# Tuning a minibinder against Q56419

Our target is the protein with UniProt accession Q56419, possibly a single domain of it.

Target sequence: MEGRTLEEVQEEVFKRHGVLVPKKELEDLAKALEEAGLLLTEKVEARLKEEEEKLKRERPMRLAGLSYPEGEREARAFLEAFRASYPGEGEEARVLLMPHLEPSRVPEVYGAALAALEKTPPPERIYLVGVAHRPLKEKAAALPVPFQTPFGPALPDLPALQALDALLPFELFNTPLAFREEHSLELPLFFLKGRFPEARVLPLLVARRSPELGEALKVVLRDFPGLLVLAVDLSHVGPRFGDTPLTRTLAEEARRRDLGFLERLAEGEPEAALAFLGANPTRIDGVEVVASLLPLLRERKGKVLAHRLDLEAPTLSAVGAGTLVL

Starting binder: GDLIERLEELAEEVIRYLKEHGEEELAREIEEQIKDIIEALKSGDTESAIEILTELAETIARVLHRLGAPEELVQKVAWLIYDVARALGMSPEQIYEFAKRFARAIER

Predicted structure:
Amino acid sequence: MEGRTLEEVQEEVFKRHGVLVPKKELEDLAKALEEAGLLLTEKVEARLKEEEEKLKRERPMRLAGLSYPEGEREARAFLEAFRASYPGEGEEARVLLMPHLEPSRVPEVYGAALAALEKTPPPERIYLVGVAHRPLKEKAAALPVPFQTPFGPALPDLPALQALDALLPFELFNTPLAFREEHSLELPLFFLKGRFPEARVLPLLVARRSPELGEALKVVLRDFPGLLVLAVDLSHVGPRFGDTPLTRTLAEEARRRDLGFLERLAEGEPEAALAFLGANPTRIDGVEVVASLLPLLRERKGKVLAHRLDLEAPTLSAVGAGTLVL
Amino acid sequence: GDLIERLEELAEEVIRYLKEHGEEELAREIEEQIKDIIEALKSGDTESAIEILTELAETIARVLHRLGAPEELVQKVAWLIYDVARALGMSPEQIYEFAKRFARAIER
């Protein structure tokens, strides 16, 4: 009964069914529905509070059996299959850019990330920076709890997270529910934990550009060395993203945009990479992450190992994914 | 109020673990240091409370590492110490250095 008066409801019932329902009966019904809605709201709120409290202790797997296998043995075979899908060799990464797109859609891009990890000395910790797909109370957030994986829990580097929180002008531990279904951390973490089972993790989300985060991370990384991972997808084009249907020309443009962006990052020129994208930051998933982390990306030269623009024929849309080492 | 309560929670968790593992003398020493922090706070001597907390935190970190404490306990203690440090009004620089010292003690 959105936006309708009781008189309008009464008239509609009479037109359709030939029955004039007294106004008092409609008022009683409206009151009962409002009371039922309040009870439902309270139940939903209590459930969300319960979920939030659970997330303060651990973050369970959400995509096991969907995006990757649930069992450890099968999960290791899955990793080896993905590595095999990329025939090239990796290079050592101090910074790794990798996707968070569904792994089966871009297997060689994840395989390239695995190849880079093979060349990378096992870090004490991994700074895993994803894209918040749910609102955060602040520009960025962390969830300092174990993230479950088929390879065991990925333990948080709590002292490094606390050091980071101390340097920020906002509370870093601010939105646990935003992590509940956040695939931009879970999907890359599967690959990272499989290769570095002893590394602790700083699971970070960026919702909006935060220069403060990049400056604080530069300080923290100096005292708490580790692997920095940008878990970001690239171009988003087509109707699924509020755009015109994908054409061959638009796909070629998206691919050129992705590669131009990655190549400028590989030259150690993150500001030039952002400027290259122009005024359309919503077209690349990872723009806010890169824009936040400029101090960590400047003057770091590297190599683009892989790229794919993954075509979604049913939706006439596409998503770009790449692997970059710096 | 909340500060003293959190200090008592820290004491309970660490002291219980230490006694269960035969470290009764160390448990007594830590209990006394926590009492000293509370006394300093009651007298308005925040500077002394911060100094004692800093030394206590490193001691707890090294002992939990030496005893092979479960990760769940190490994290709970790290949270309690961090919350106390913030409640004491330690500056961002003090908290940063505190976290760094705690991390180094836990790793050694």
């Amino acid at each position: 009964m959105e936006g309708r008066t009781l008189e309008e409801v009464q008239e509609e019932v009479f037109k359709r069914h030939g029955v004039l329902v007294p106004k008092k009966e409609l008022e009683d019904l409206a009151k009962a529905l409002e009371e039922a809605g309040l009870l439902l709201t309270e139940k939903v709120e209590a459930r969300l509070k319960e979920e939030e409290e659970k997330l303060k202790r651990e973050r369970p797997m959400r995509l096991a059996g969907l995006s990757y296998p649930e069992g450890e043995r099968e999960a290791r075979a899955f990793l080896e299959a993905f590595r095999a899908s990329y025939p090239g060799e990796g290079e050592e990464a101090r910074v790794l850019l990798m996707p968070h797109l569904e792994p089966s859609r871009v297997p060689e891009v994840y395989g390239a990330a695995l190849a880079a990890l093979e060349k990378t000395p096992p870090p004490e910790r991994i700074y895993l920076v994803g894209v918040a797909h749910r609102p955060l109370k602040e520009k960025a957030a962390a969830l300092p709890v174990p993230f479950q994986t088929p390879f065991g829990p990925a333990l948080p580097d709590l002292p490094a997270l606390q050091a980071l929180d101390a340097l920020l002008p906002f509370e870093l531990f601010n939105t646990p529910l935003a992590f509940r279904e956040e695939h931009s951390l879970e999907l890359p973490l599967f690959f990272l934990k499989g290769r570095f089972p002893e590394a602790r993790v700083l699971p970070l989300l960026v919702a909006r550009r935060s220069p403060e985060l990049g400056e604080a991370l530069k300080v923290v990384l100096r005292d708490f060395p580790g692997l920095l991972v940008l878990a970001v997808d690239l171009s988003h084009v087509g109707p699924r993203f509020g755009d015109t249907p994908l054409t061959r020309t638009l796909a070629e443009e998206a691919r050129r945009r992705d590669l131009g962006f990655l190549e400028r990052l590989a030259e150690g020129e993150p500001e030039a990479a952002l400027a290259f994208l122009g005024a359309n930051p919503t077209r690349i998933d990872g723009v806010e992450v890169v824009a936040s982390l400029l101090p960590l990306l400047r003057e770091r030269k590297g190599k683009v190992l892989a790229h794919r623009l993954d075509l979604e024929a049913p939706t006439l849309s596409a998503v770009g994914a790449g692997t970059l080492v710096l | 109020g909340d500060l003293i309560e959190r200090l008592e929670e820290l004491a309970e968790e660490v002291i219980r673990y230490l006694k269960e593992h035969g470290e009764e003398e160390l448990a007594r020493e830590i209990e006394e240091q926590i009492k000293d922090i509370i006394e300093a706070l009651k007298s308005g001597d925040t500077e002394s409370a911060i100094e004692i907390l800093t030394e206590l935190a490193e001691t707890i970190a090294r002992v939990l590492h030496r005893l092979g404490a479960p990760e769940e306990l190490v994290q709970k203690v790290a949270w309690l110490i961090y919350d106390v440090a913030r409640a004491l009004g330690m500056s961002p620089e003090q908290i940063y250095e505190f976290a760094k010292r705690f991390a180094r003690a836990i790793e050694r």

Nothing here is measured in an experiment: structures and binding effects alike are computed predictions.

## Helix 5 and positions outside the contact surface

We begin with two binder changes, Ile95→Phe and Phe98→Ile. Ile95 rests on target Ala166, while Phe98 has no lasting contact with the target. The pair ranks slightly worse, so the starting design remains the parent, our best so far. Phe95 still meets only Ala166, suggesting that a ring has little to add there.

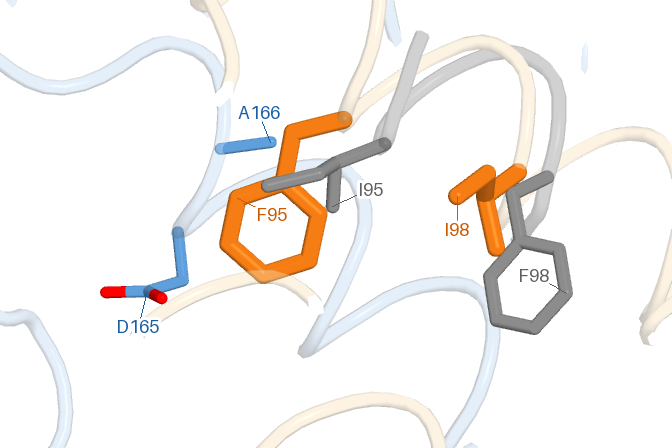
Ile95→Phe and Phe98→Ile near target Asp165 and Ala166, with old side chains gray, new ones orange and target residues blue. Here and below, any dashes link polar atoms that lie close in one sampled model; the text counts only contacts that most of the models share.

Trial 2 pairs Phe98→Ile with Asp83→Tyr, in helix 4. Neither old residue engages the target. This design ranks far better and becomes the parent. The new side chains also stay clear of the target. Binder Arg104 gains a salt bridge to target Asp223, but it does that in trial 1 too, so the contacts leave the gain unexplained.

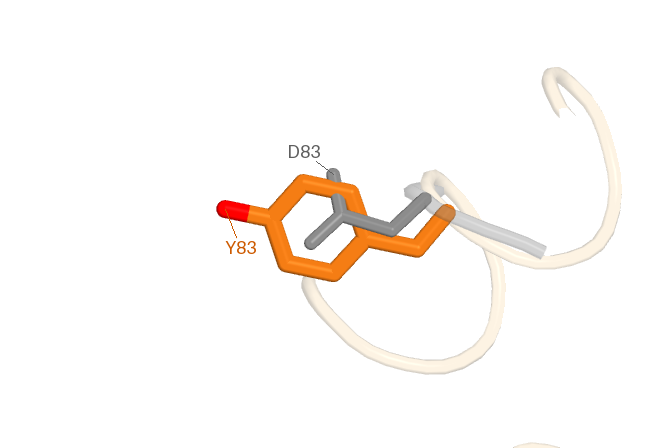
Asp83→Tyr, with no target residue close enough to draw.

## The middle of helix 4

Now take Ala78→Asn with Trp79→Phe. The backbone of Ala78 hydrogen-bonds to target Gln162, and Trp79 lies against target Pro144, Leu158 and Phe173. The combination is predicted to be harmless, and we keep the parent. Phe79 only grazes target Gln162, while Asn78 hydrogen-bonds to it and leans on target Leu158, perhaps making up for the smaller ring.

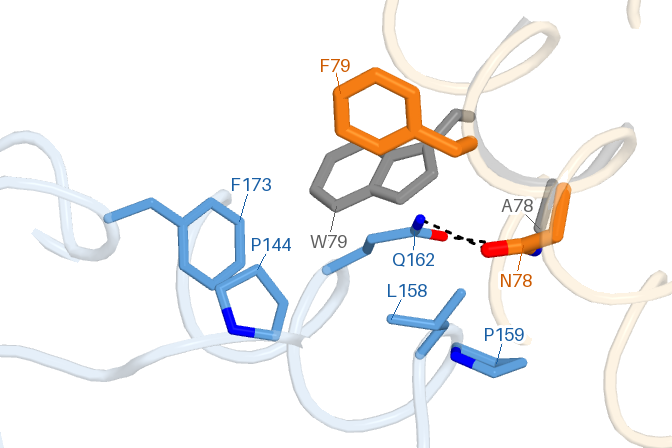
Ala78→Asn and Trp79→Phe among target Pro144, Leu158, Gln162 and Phe173.

Trial 4 makes Gln75→Trp and Trp79→Val. Gln75 touches target Pro156 and Leu158, beside the nonpolar patch under Trp79. The result ranks far worse, and the binder can no longer be placed reliably. Valine may be too short for the patch, or Trp75 may crowd it; we cannot separate the two.

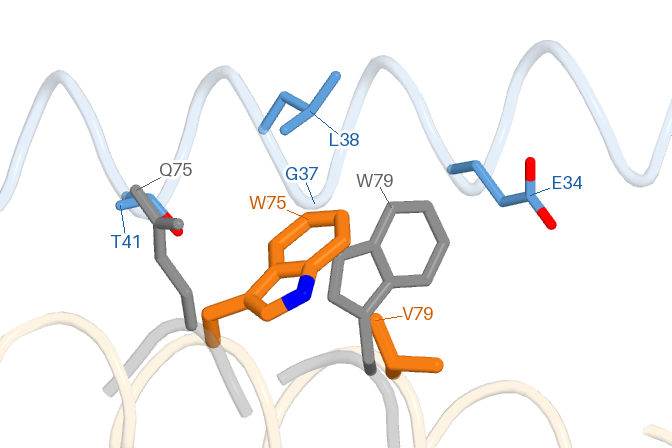
Gln75→Trp and Trp79→Val, with the old binder overlaid on the new pose near target Glu34, Gly37, Leu38 and Thr41.

## Around target Asp165 and Ala166

Next come Tyr83→Asp, off the contact surface, and Ile95→Leu, where isoleucine meets target Ala166. The ranking hardly moves, and the parent stays. Leu95 merely brushes that alanine, so snug packing here seems optional. Tyr83 looks dispensable too, which points to Ile98 as the likelier source of the gain in trial 2.

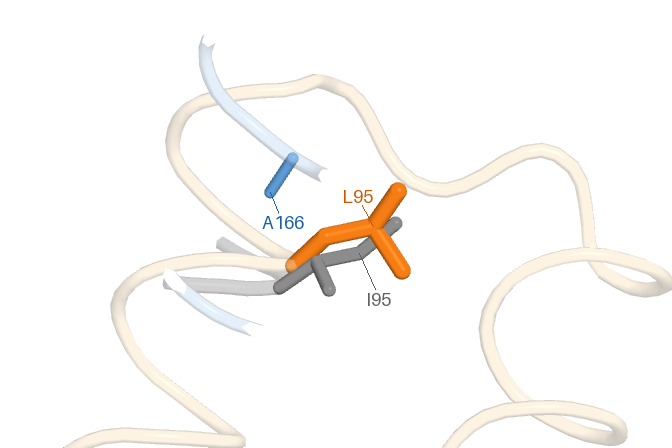
Ile95→Leu beside target Ala166.

Trial 6 combines the same Tyr83→Asp with Tyr82→Met. Tyr82 lies along target Gln162 and Asp165, hydrogen-bonding to the latter. This pair is predicted to be very harmful. Met82 retains only the Gln162 contact. Binder Ala78 also loses its hydrogen bond, and binder Arg86 its salt bridge to target Glu171. Since Asp83 is tolerated in trial 5, suspicion falls on methionine, which has neither tyrosine's ring nor its hydroxyl.

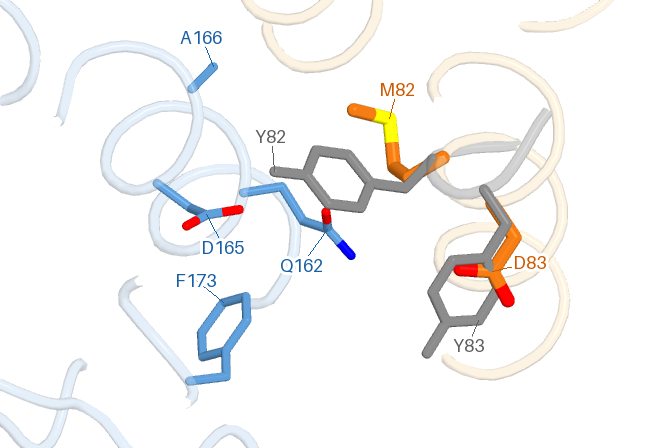
Tyr82→Met and Tyr83→Asp with target Gln162, Asp165, Ala166 and Phe173.

## The start of helix 4 and the face of helix 5

In trial 7, Tyr83→Asp comes with Val74→Ile. Neither position holds on to the target. The design ranks better, and both changes enter the parent. Neither new residue makes a steady contact, though binder Tyr82 regains a hydrogen bond to the backbone of target Gln162. That bond also returns in trial 5 without benefit, so a likelier reason is that the larger Ile74 improves the binder's own packing.

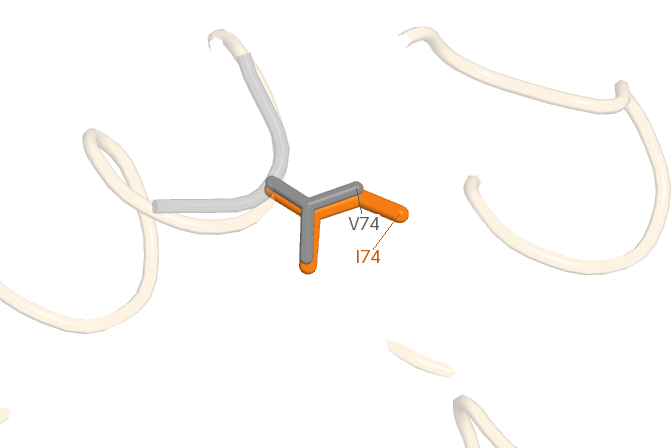
Val74→Ile, with no target residue in drawing range.

Then we try Ile74→Met, Glu93→Arg and Ala99→Thr. Of the old residues, only Ala99 reaches the target, at Ala163. Together they rank about level with the parent, which we keep. Thr99 adds contacts with target Pro159 and Gln162, while binder Tyr96 loses target Val220 and binder Lys100 loses target Phe224. Gains and losses may simply cancel.

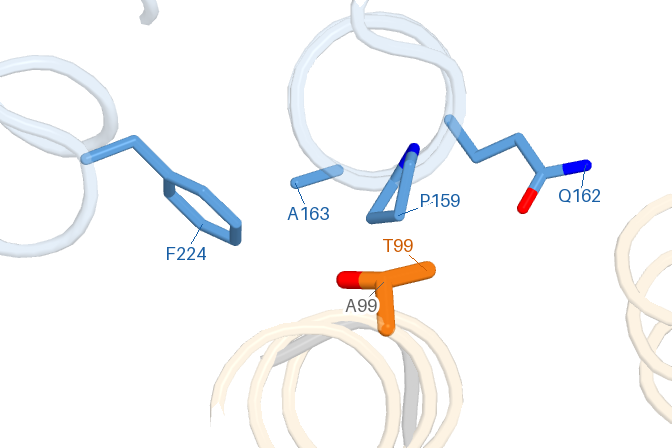
Ala99→Thr facing target Pro159, Gln162, Ala163 and Phe224.

Trial 9 brings Ala69→Trp in a loop, plus Glu72→Arg and Ile74→Val in helix 4. All three old residues lack a regular target partner. The design ranks far worse, yet its contacts are unchanged and offer no explanation. Perhaps a bulky loop residue or a reversed charge unsettles the binder, on top of the return to valine.

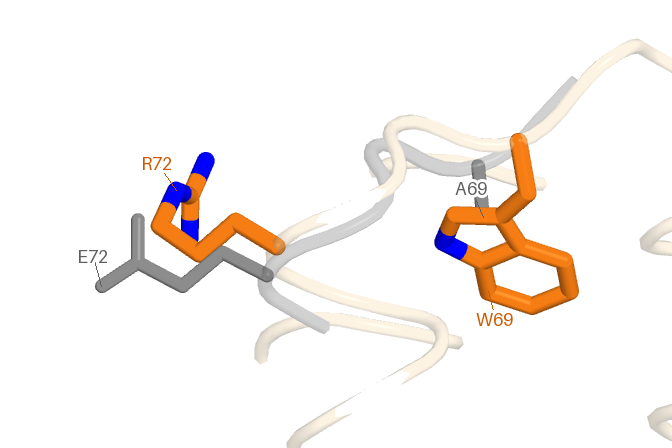
Ala69→Trp and Glu72→Arg, with no target residue near enough to show.

What about Ile74→Val with Asp83→Met, again at positions off the interface? This is predicted to be slightly harmful. The new residues remain unengaged, and binder Tyr82 loses its bond to the backbone of target Gln162. The result fits a modest preference for something larger than valine at 74, and suggests that valine alone does not account for trial 9.

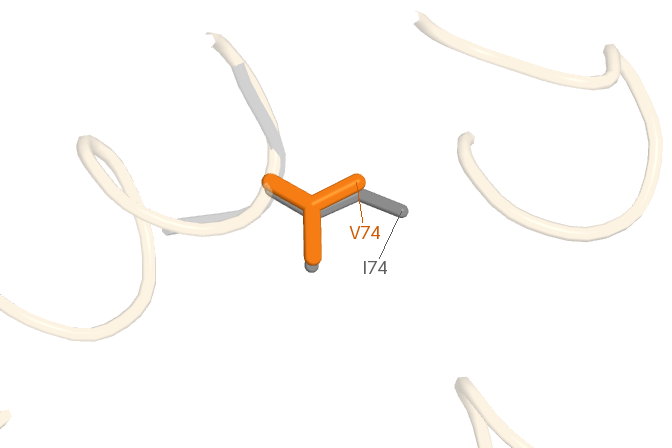
Ile74→Val, with no target residue close enough to appear.

## The supporting helices and the tyrosine contacts

Trial 11 makes Leu53→Phe in helix 3, along with Ile74→Met. Neither old side chain steadily touches the target. The pair is predicted to be helpful and gives us a new parent. Phe53 and Met74 make no lasting target contact either, but binder Phe102 now settles against target Pro159. Met74 and that contact both appear in trial 8 without a gain, so Phe53 may be contributing, possibly by bracing the helices.

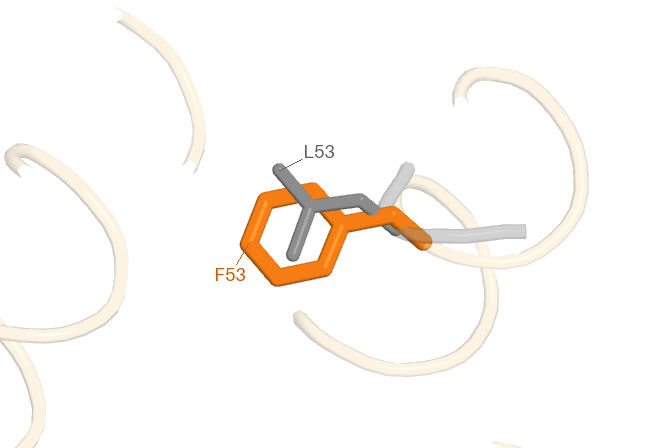
Leu53→Phe, with no target residue near enough to draw.

Now consider Glu93→Arg and Ile98→Leu, two helix 5 positions without target partners. The prediction is essentially neutral, so the parent stands. Neither replacement finds a partner, although binder Gln75 picks up target Pro156. Leucine, being similar in size and equally nonpolar, seems able to stand in for isoleucine.

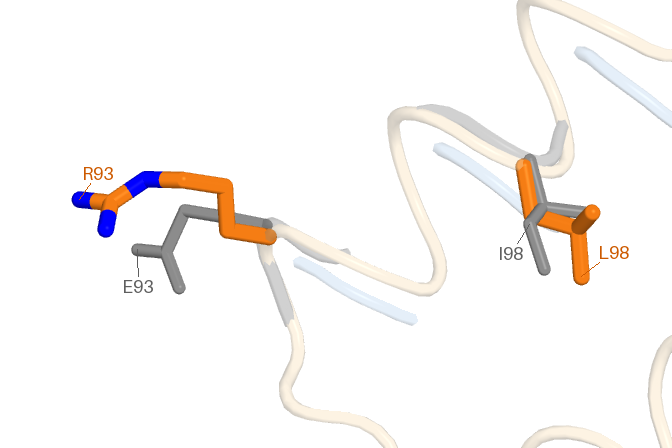
Glu93→Arg and Ile98→Leu, with the target beyond drawing range.

Trial 13 introduces Tyr82→Lys, Arg86→Tyr and Tyr96→Trp. In the parent, Tyr82 hydrogen-bonds to target Gln162, Asp165 and Ala166, and Arg86 pairs with target Glu171. Tyr96 nestles among target Ala163, Leu167, Val219 and Val220, hydrogen-bonding to target Asp223 and the Val219 backbone. The variant ranks far worse, with no dependable bound arrangement. Removing both tyrosines and a salt bridge plausibly undoes the anchoring, though we cannot blame any single change.

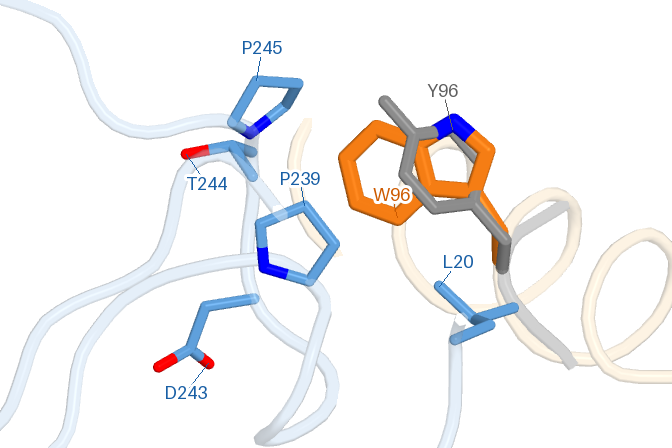
Tyr96→Trp, with the old binder overlaid on the new pose near target Leu20, Pro239, Asp243, Thr244 and Pro245.

In trial 14 we make Phe53→Leu, Met74→Val and Ile98→Met, all outside the contact surface. The trio ranks worse and is set aside. The replacements stay off the target; binder Ala99 loses target Pro159, while binder Glu107 gains a salt bridge to target Arg125. Smaller side chains at 53 and 74 may weaken internal support, with the role of Met98 unresolved.

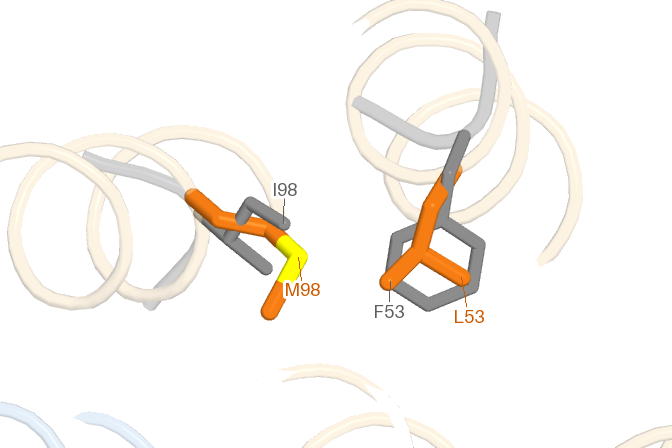
Phe53→Leu and Ile98→Met, with no target residue close enough to show.

## The interface as a whole

Our best design is the one from trial 11. It carries Leu53→Phe, Val74→Met and Phe98→Ile, ranks far better than the start, and has a confidently predicted interface.

Final binder: GDLIERLEELAEEVIRYLKEHGEEELAREIEEQIKDIIEALKSGDTESAIEIFTELAETIARVLHRLGAPEELMQKVAWLIYDVARALGMSPEQIYEIAKRFARAIER

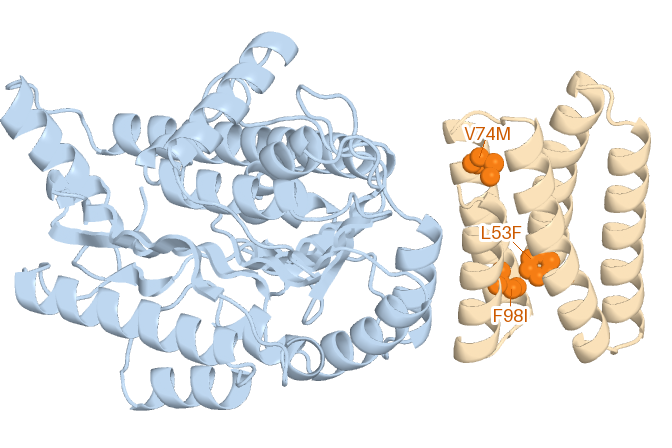
The final complex, target pale blue and binder pale orange, with the changed side chains Phe53, Met74 and Ile98 as orange spheres.

So what does this target want? The predictions favor two binder helices presenting tyrosines at 82 and 96, each packing with its ring and hydrogen-bonding to a target aspartate. Positive charges at binder 86 and 100 complement target Glu171 and Asp223. Binder Trp79 covers the nonpolar patch around target Leu158, where phenylalanine is tolerated alongside Asn78, and small residues at binder 99 and 103 fit against target Pro159.

The predictions disfavor giving up Tyr82, combining a bulky residue at 75 with a small one at 79, and introducing Trp69 and Arg72 alongside Val74. And notice that none of our three retained changes steadily touches the target. The favored approach is to preserve the contact face and tune the nonpolar residues that probably support it: phenylalanine at 53, methionine or isoleucine at 74, and isoleucine or leucine at 98.